The surface of ClpS covered by the binder comprised two helical stretches, the loops beside them and a short piece of strand, and it mixed aromatic and aliphatic side chains with charged groups and exposed backbone. The target was the ATP-dependent Clp protease adapter protein ClpS from Actinomycetota, and the binder was a 125-residue nanobody. All structures and binding effects described here were predicted by computation, and none was measured in a laboratory.

Target sequence: MRKVPMLEEQVETIPAASEFASQIWATVVWNDPINLMDYVQAVFQRHFGFSQARAHELMLQVHLTGRALVSKGPKERMEADVLAMHGYGLRSTLEPVTEVGE

Starting nanobody: QVQLVESGGGSVQAGGSLRLSCVASGDTLSNYAVGWFRQAPGKEREGVAALSWSYGLTYYADSVKGRFTVSLDNAKNTVYLQMNSLKPEDTALYYCAARRPGDPASDPGGGAAYWGQGTQVTVSA

Predicted structure:
Amino acid sequence: MRKVPMLEEQVETIPAASEFASQIWATVVWNDPINLMDYVQAVFQRHFGFSQARAHELMLQVHLTGRALVSKGPKERMEADVLAMHGYGLRSTLEPVTEVGE
Amino acid sequence: QVQLVESGGGSVQAGGSLRLSCVASGDTLSNYAVGWFRQAPGKEREGVAALSWSYGLTYYADSVKGRFTVSLDNAKNTVYLQMNSLKPEDTALYYCAARRPGDPASDPGGGAAYWGQGTQVTVSA
């Protein structure tokens, strides 16, 4: 691939992403009977790099309340986290973060 | 659809060893997350060991660390639980379970889970 002297590639046609940047998404992990509590904790430590204490806390939320939000951020990053959780054998979904009303 | 059949249970004296097998049919277990569980009479089912083949993660309950080893033989489509230094407290019905990876298009919440019927392990003092 060679550089063209009269033209540099510029990505100028991409629309502004301000609307997309305003929406925060969450990766949710759900309880299910197949997954060991300590295994779930180990996945959280390995994938998200959480401390032992934080991963344990999130695992307890999954076990005791049925679900936990384990990550928040842009949709594309949360989609990747959901795919990773599925690869570890966990039940996981993506959802928007909403503060008011519905 | 995956069918799981456990075998290798039996009676053994404390300090002995057993190897449980979980043979899968209907699909290959590569990429599955696989676990061993046990349930003693009158007690809740508890997790014993887990293996995520794709990510190389193995995990053991504290009560069995150093004594039990989980492994997968892809050629035989079989998950093993090697149990050494058995104690009377290990007496239980042992189950294997497996969850295939989710496909976001068809399995948005995660892949399906499958259970075996269990094999009895009895450890006498």

Residues were numbered sequentially along each chain, not by an antibody scheme. Each step introduced mutations into the best design so far, termed the parent.

## Step 1: S52L and G109L

In the binder's CDR2, Ser52 grazed target Tyr39, Gly87 and Tyr88, while Gly109 in CDR3 formed a backbone-to-backbone hydrogen bond with target Ser92. With S52L and G109L installed, the nanobody was predicted to be an inferior binder. No reliable pose emerged. Leucine may have crowded either site, but the two effects could not be separated. The starting design remained the parent.

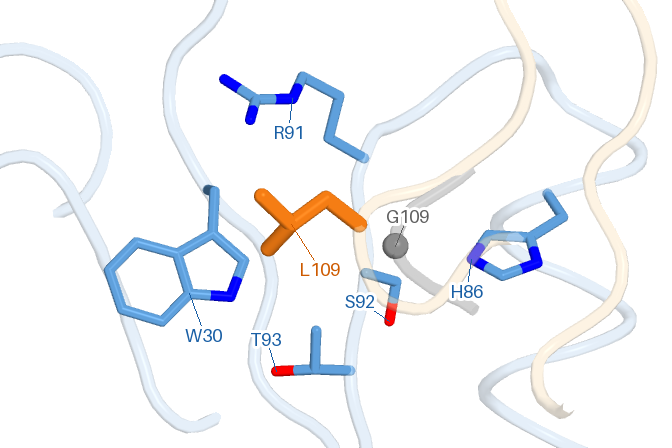
G109L is shown with target His86, Arg91, Ser92 and Thr93, with the old side chain gray, the new one orange and target residues blue, as in all close-ups. Throughout, dashed lines are the polar contacts of just the one model drawn; some don't hold up in repeat predictions, and the text doesn't count them.

## Step 2: G56E, A98M and P108N

All three binder positions made only glancing contact: Gly56 in CDR2 with target Arg46, and in CDR3, Ala98 with Ile34 and Pro108 with His86, Ser92 and Thr93. Predicted engagement of the target by this variant waned, and it was dropped. Its placement was uncertain. Glycine and proline both shape loops, so replacing them may have disturbed the backbone, although no single mutation could be blamed.

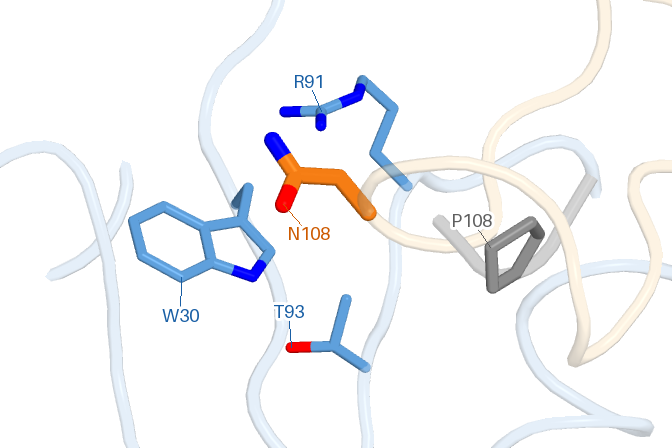
P108N is shown near target Trp30, Arg91 and Thr93, with the variant laid onto the parent's pose.

## Step 3: L57I

Binder Leu57 in CDR2 rested against target Tyr39, Ala42, Val43 and Tyr88, a largely hydrophobic patch. Versus the parent, L57I was computed to bind worse and was discarded. The variant had no dependable pose. Isoleucine matches leucine in size but branches next to the backbone, which suggested that shape mattered here as well as hydrophobicity.

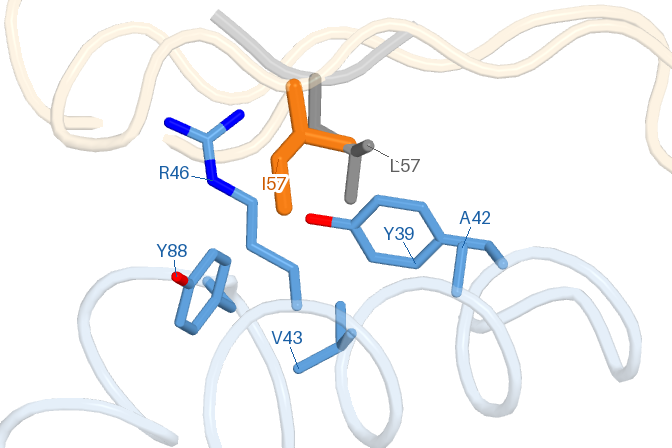
L57I is shown with target Tyr39, Ala42, Val43, Arg46 and Tyr88.

## Step 4: S52D, G56L and L57R

These CDR2 mutations replaced Ser52, which skimmed target Tyr39, Gly87 and Tyr88; Gly56, which skimmed Arg46; and Leu57, which lay on the hydrophobic patch. With all three installed, the binder was expected to prove inferior, and the parent was retained. The complex could not be modelled with confidence. Placing charges against nonpolar surface, including an arginine near target Arg46, was one plausible cost.

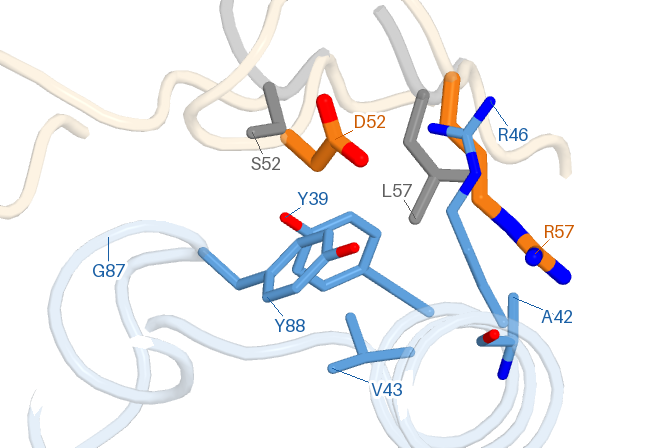
L57R and S52D are shown near target Tyr39, Val43, Arg46 and Tyr88, with the variant laid onto the parent's pose.

## Step 5: S52Y, S54R and G110Y

Binder Ser52 lightly touched target Tyr39, Gly87 and Tyr88, and its CDR2 neighbor Ser54 had no persistent contact. Gly110 in CDR3 brushed target His86 and Ser92. Modelled engagement by the triple variant weakened, so it was set aside. No convincing pose was found. Each mutation added considerable bulk, perhaps more than the loops could accommodate.

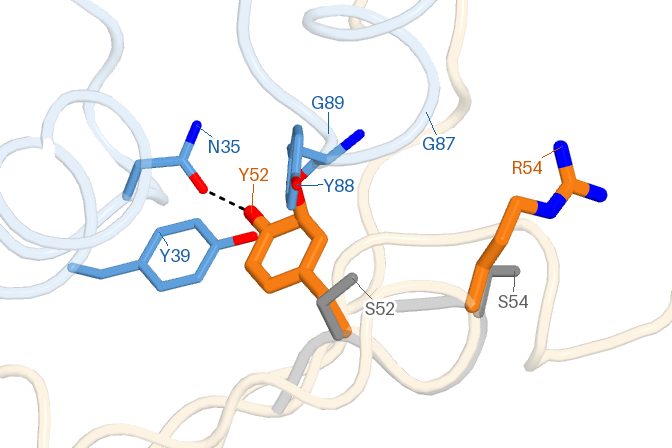
S52Y and S54R are shown with target Asn35, Tyr39, Gly87 and Tyr88.

## Step 6: Y59W

Binder Tyr59 in CDR2 leaned on target Asp38 and Tyr39. Versus the parent, Y59W was predicted to bind about equally well, and it was not adopted. Trp59 kept Tyr39 but traded Asp38 for Leu36, and binder Ser52 settled against target Tyr88. The larger ring apparently fitted, shifting contacts without a clear net gain.

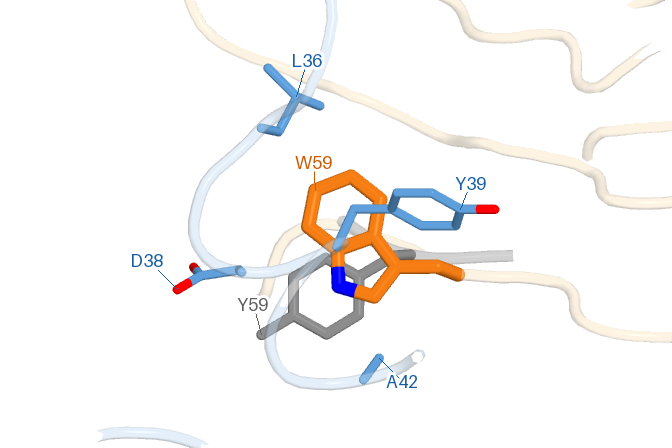
Y59W is shown with target Leu36, Asp38, Tyr39 and Ala42.

## Step 7: Y55L, G110Y and A112L

Binder Tyr55 in CDR2 lay against target Gly87 and Tyr88, and its backbone hydrogen-bonded to Arg46. In CDR3, Gly110 brushed target His86 and Ser92, while Ala112 made no lasting contact. With these mutations installed, the design was computed to be a poorer binder and was not kept. Its pose was unresolved. G110Y had also appeared in step 5, making it a suspect, though not a proven cause.

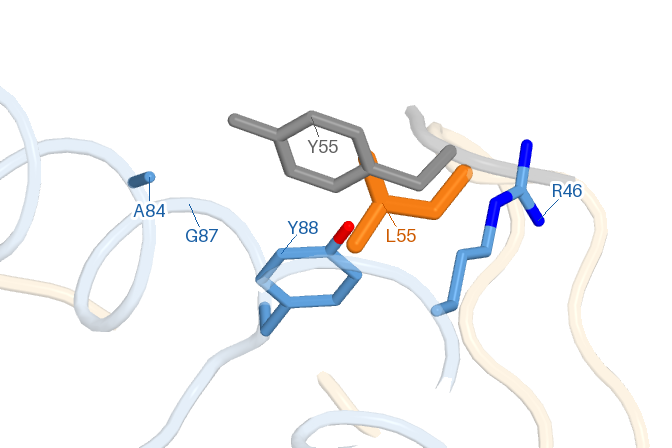
Y55L is shown with target Arg46, Ala84, Gly87 and Tyr88.

## Step 8: G109Y and G110L

Of these adjacent CDR3 glycines, Gly109 paired its backbone with that of target Ser92, and Gly110 made slight contact with His86 and Ser92. Engagement by the double variant was predicted to decline, leaving the parent in place. No trustworthy pose resulted. Glycine permits close approach and unusual backbone angles, and either may have been needed beside the target strand.

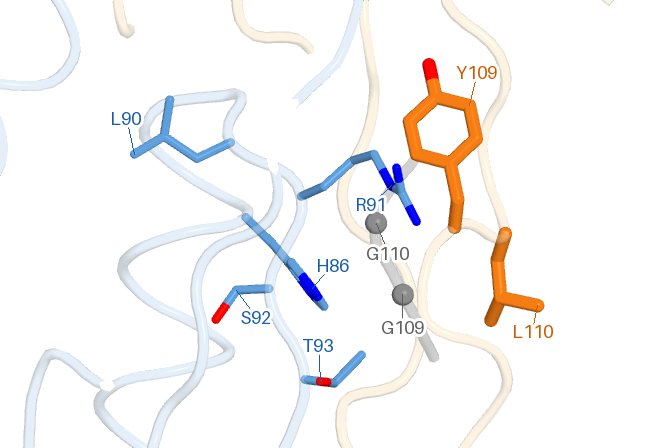
G109Y and G110L are shown with target His86, Arg91, Ser92 and Thr93.

## Step 9: Y55M

Binder Tyr55, which covered target Gly87 and Tyr88 and bonded to Arg46 through its backbone, was changed alone. Versus the parent, Y55M was expected to bind about as well, and the parent stood. Met55 preserved the packing, while the hydrogen bond to Arg46 passed to the backbone of binder Gly56. A flexible nonpolar chain thus seemed able to substitute for the ring.

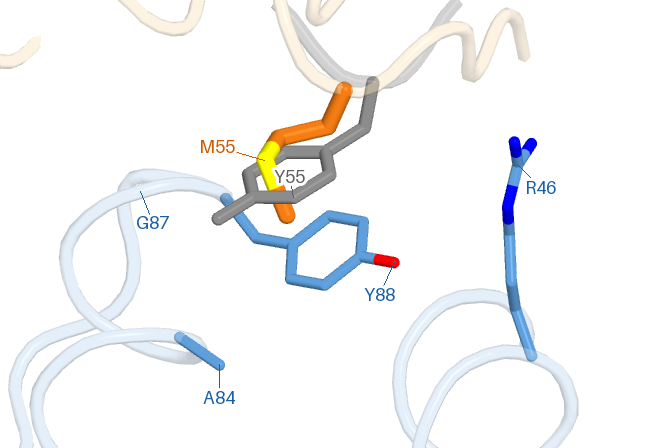
Y55M is shown with target Arg46, Ala84, Gly87 and Tyr88.

## Step 10: R99L and G109Y

Binder Arg99 in CDR3 formed a salt bridge with target Asp32, hydrogen-bonded to the Gly89 backbone, and lay against Ile34, Gly89 and the like-charged Arg91. Gly109 supplied the backbone bond to target Ser92. With R99L and G109Y installed, the binder was predicted to be inferior and was rejected. It lacked a credible pose. Leucine could not reproduce arginine's polar bonds, but the second mutation clouded the interpretation.

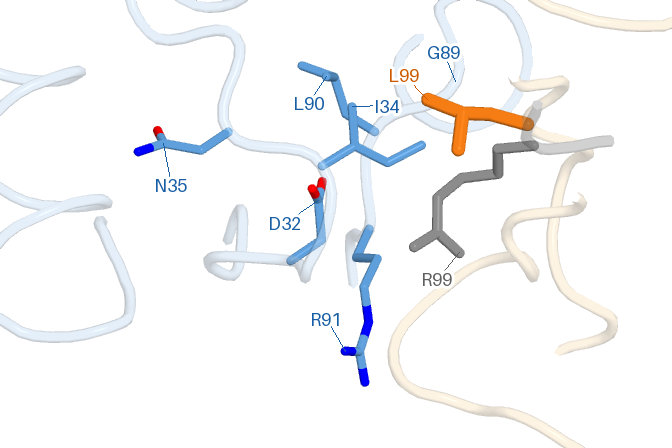
R99L is shown with target Asp32, Ile34, Gly89 and Arg91.

## Step 11: Y55V and G110Y

Binder Tyr55 contacted target Arg46, Gly87 and Tyr88, and Gly110 sat at the margin of His86 and Ser92. Computed engagement by this variant waned, and the starting design again remained the parent. The pose could not be established. Valine may have been too short for position 55, but G110Y, present in other unfavorable combinations, could equally have been responsible.

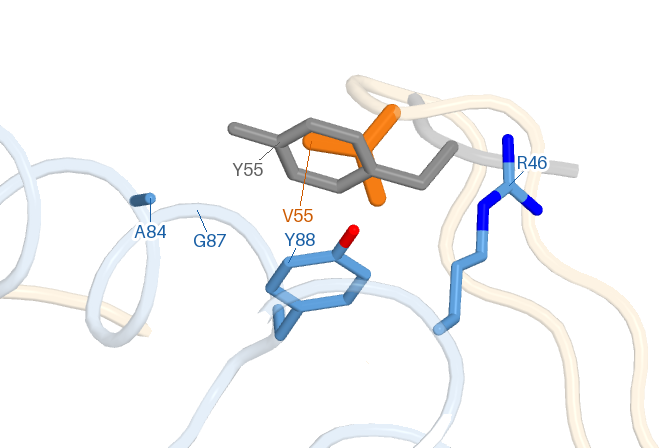
Y55V is shown with target Arg46, Ala84, Gly87 and Tyr88.

## Step 12: Y55M and Y59W

This step combined the mutations of steps 6 and 9, replacing binder Tyr55, by target Arg46, Gly87 and Tyr88, and Tyr59, by Asp38 and Tyr39. Versus the parent, the pair was predicted to bind far better, and it became the new parent.

Met55 kept the earlier contacts and added target Ala84, while Trp59 spanned Leu36, Asp38 and Tyr39. Binder Ser52 met target Tyr88, and the backbones of Gly56 and Gly109 gained hydrogen bonds to Arg46 and His86, respectively. Binder Leu57 lost its packing with Val43, Arg99 with Ile34, and Pro104 with Leu83. Since neither mutation had helped alone, together they probably allowed a slightly different seating of the nanobody.

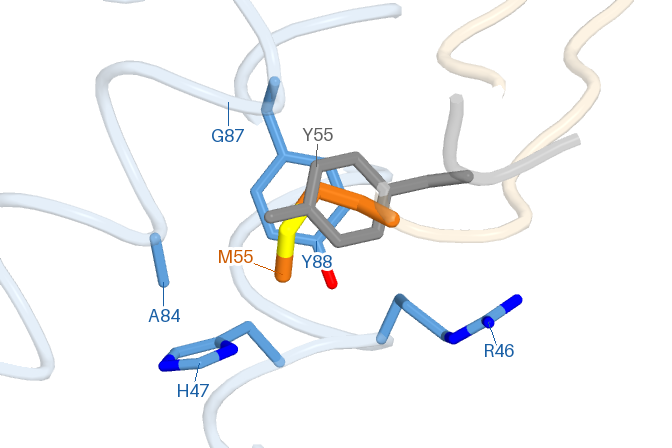
Y55M is shown with target Arg46, His47, Ala84, Gly87 and Tyr88.

## Step 13: G102S

Binder Gly102 in CDR3 only grazed target His86. With G102S installed, the design was modelled as a weaker binder and was not carried forward. The Ser102 backbone hydrogen-bonded to His86, binder Leu57 regained target Val43, and Pro108 met Thr93. However, Gly109 lost its hydrogen bonds to His86 and Ser92, a loss that apparently outweighed the gains.

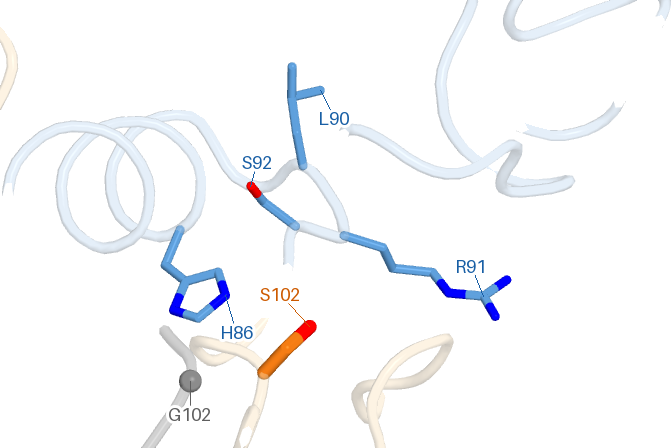
G102S is shown with target His86, Leu90, Arg91 and Ser92.

## Step 14: R99V

In the parent, binder Arg99 bridged to target Asp32 and both touched and hydrogen-bonded to Gly89, with Arg91 close by. Predicted engagement by the R99V variant fell sharply, and it was discarded. No reliable pose remained. This isolated change suggested, in line with step 10, that arginine's reach and polar bonds were worth more than any relief of repulsion from Arg91.

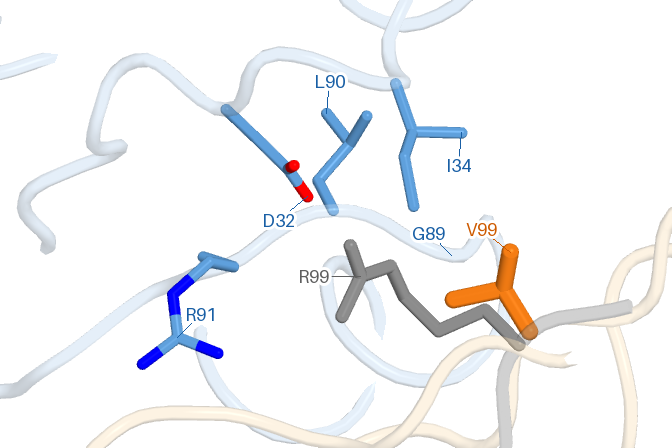
R99V is shown near target Asp32, Ile34, Gly89 and Arg91, with the variant laid onto the parent's pose.

## Step 15: L57F

Binder Leu57 now lay against target Tyr39, Arg46 and Tyr88. Versus the parent, L57F was computed to bind better, and it was adopted. Phe57 retained these partners and added Ala42, although binder Ser52 lost its packing with target Tyr88, and Trp59 with Leu36. A flat ring probably filled this tyrosine-lined patch more fully than leucine, without isoleucine's branching near the backbone.

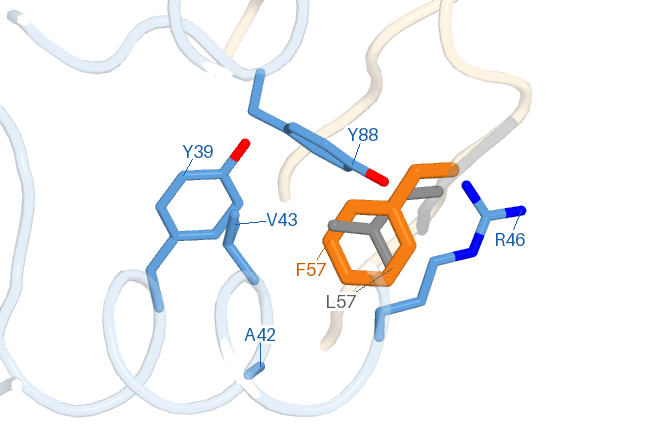
L57F is shown with target Tyr39, Ala42, Val43, Arg46 and Tyr88.

## Step 16: L29F, A50R and A97M

Binder Leu29 in CDR1 had no stable target contact, Ala50 in CDR2 rested on target Tyr39, and Ala97 in CDR3 just reached Ile34. With all three mutations installed, the nanobody was predicted to be a superior binder, and they were kept. Arg50 stayed on Tyr39 and added a hydrogen bond to target Asn35, Met97 packed against Ile34, and Phe29 still made no steady contact. The longer side chains at 50 and 97 plausibly closed gaps, but no mutation was tested separately.

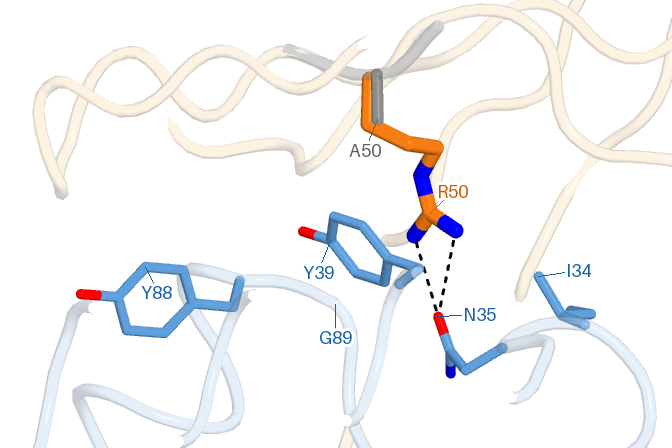
A50R is shown with target Ile34, Asn35, Tyr39 and Tyr88.

## The resulting design

The best design overall came from step 16 and carried L29F, A50R, Y55M, L57F, Y59W and A97M. It was predicted to bind far better than the starting nanobody, with a confidently modelled interface.

Final nanobody: QVQLVESGGGSVQAGGSLRLSCVASGDTFSNYAVGWFRQAPGKEREGVARLSWSMGFTWYADSVKGRFTVSLDNAKNTVYLQMNSLKPEDTALYYCMARRPGDPASDPGGGAAYWGQGTQVTVSA

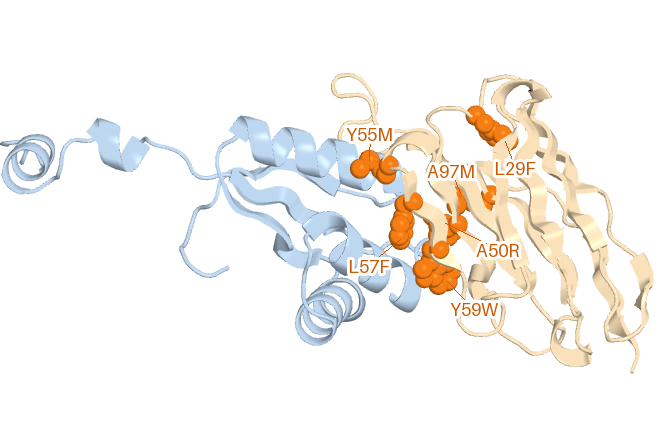
The whole final complex is shown with the target pale blue, the binder pale orange and the side chains that differ from the start as orange spheres.

## What the predictions favored

On the helical surface, the predictions favored large nonpolar side chains in CDR2: phenylalanine at binder position 57, against target Tyr39, Ala42, Arg46 and Tyr88, and methionine at 55, over Ala84, Gly87 and Tyr88, paired with tryptophan at 59, on Asp38 and Tyr39. Target Ile34 was covered by binder Met97 and framework Trp115, and Asn35 was reached by Arg50, although support for Met97 and Arg50 came only from a combined change.

The polar anchors favored were binder Arg99, bonded to target Asp32 and Gly89, and backbone hydrogen bonds from Met55 and Gly56 to Arg46, from Pro108 and Gly109 to His86, and from Gly109 to Ser92. Binder Ser52 also bonded to the target's Gly87 backbone.

Tested singly, isoleucine at 57, valine at 99 and serine at 102 were disfavored. Larger residues at 52, 56, 109 and 110 appeared only in combinations predicted to bind worse, so the cautious choice was to keep those positions small and preserve the backbone contacts around them.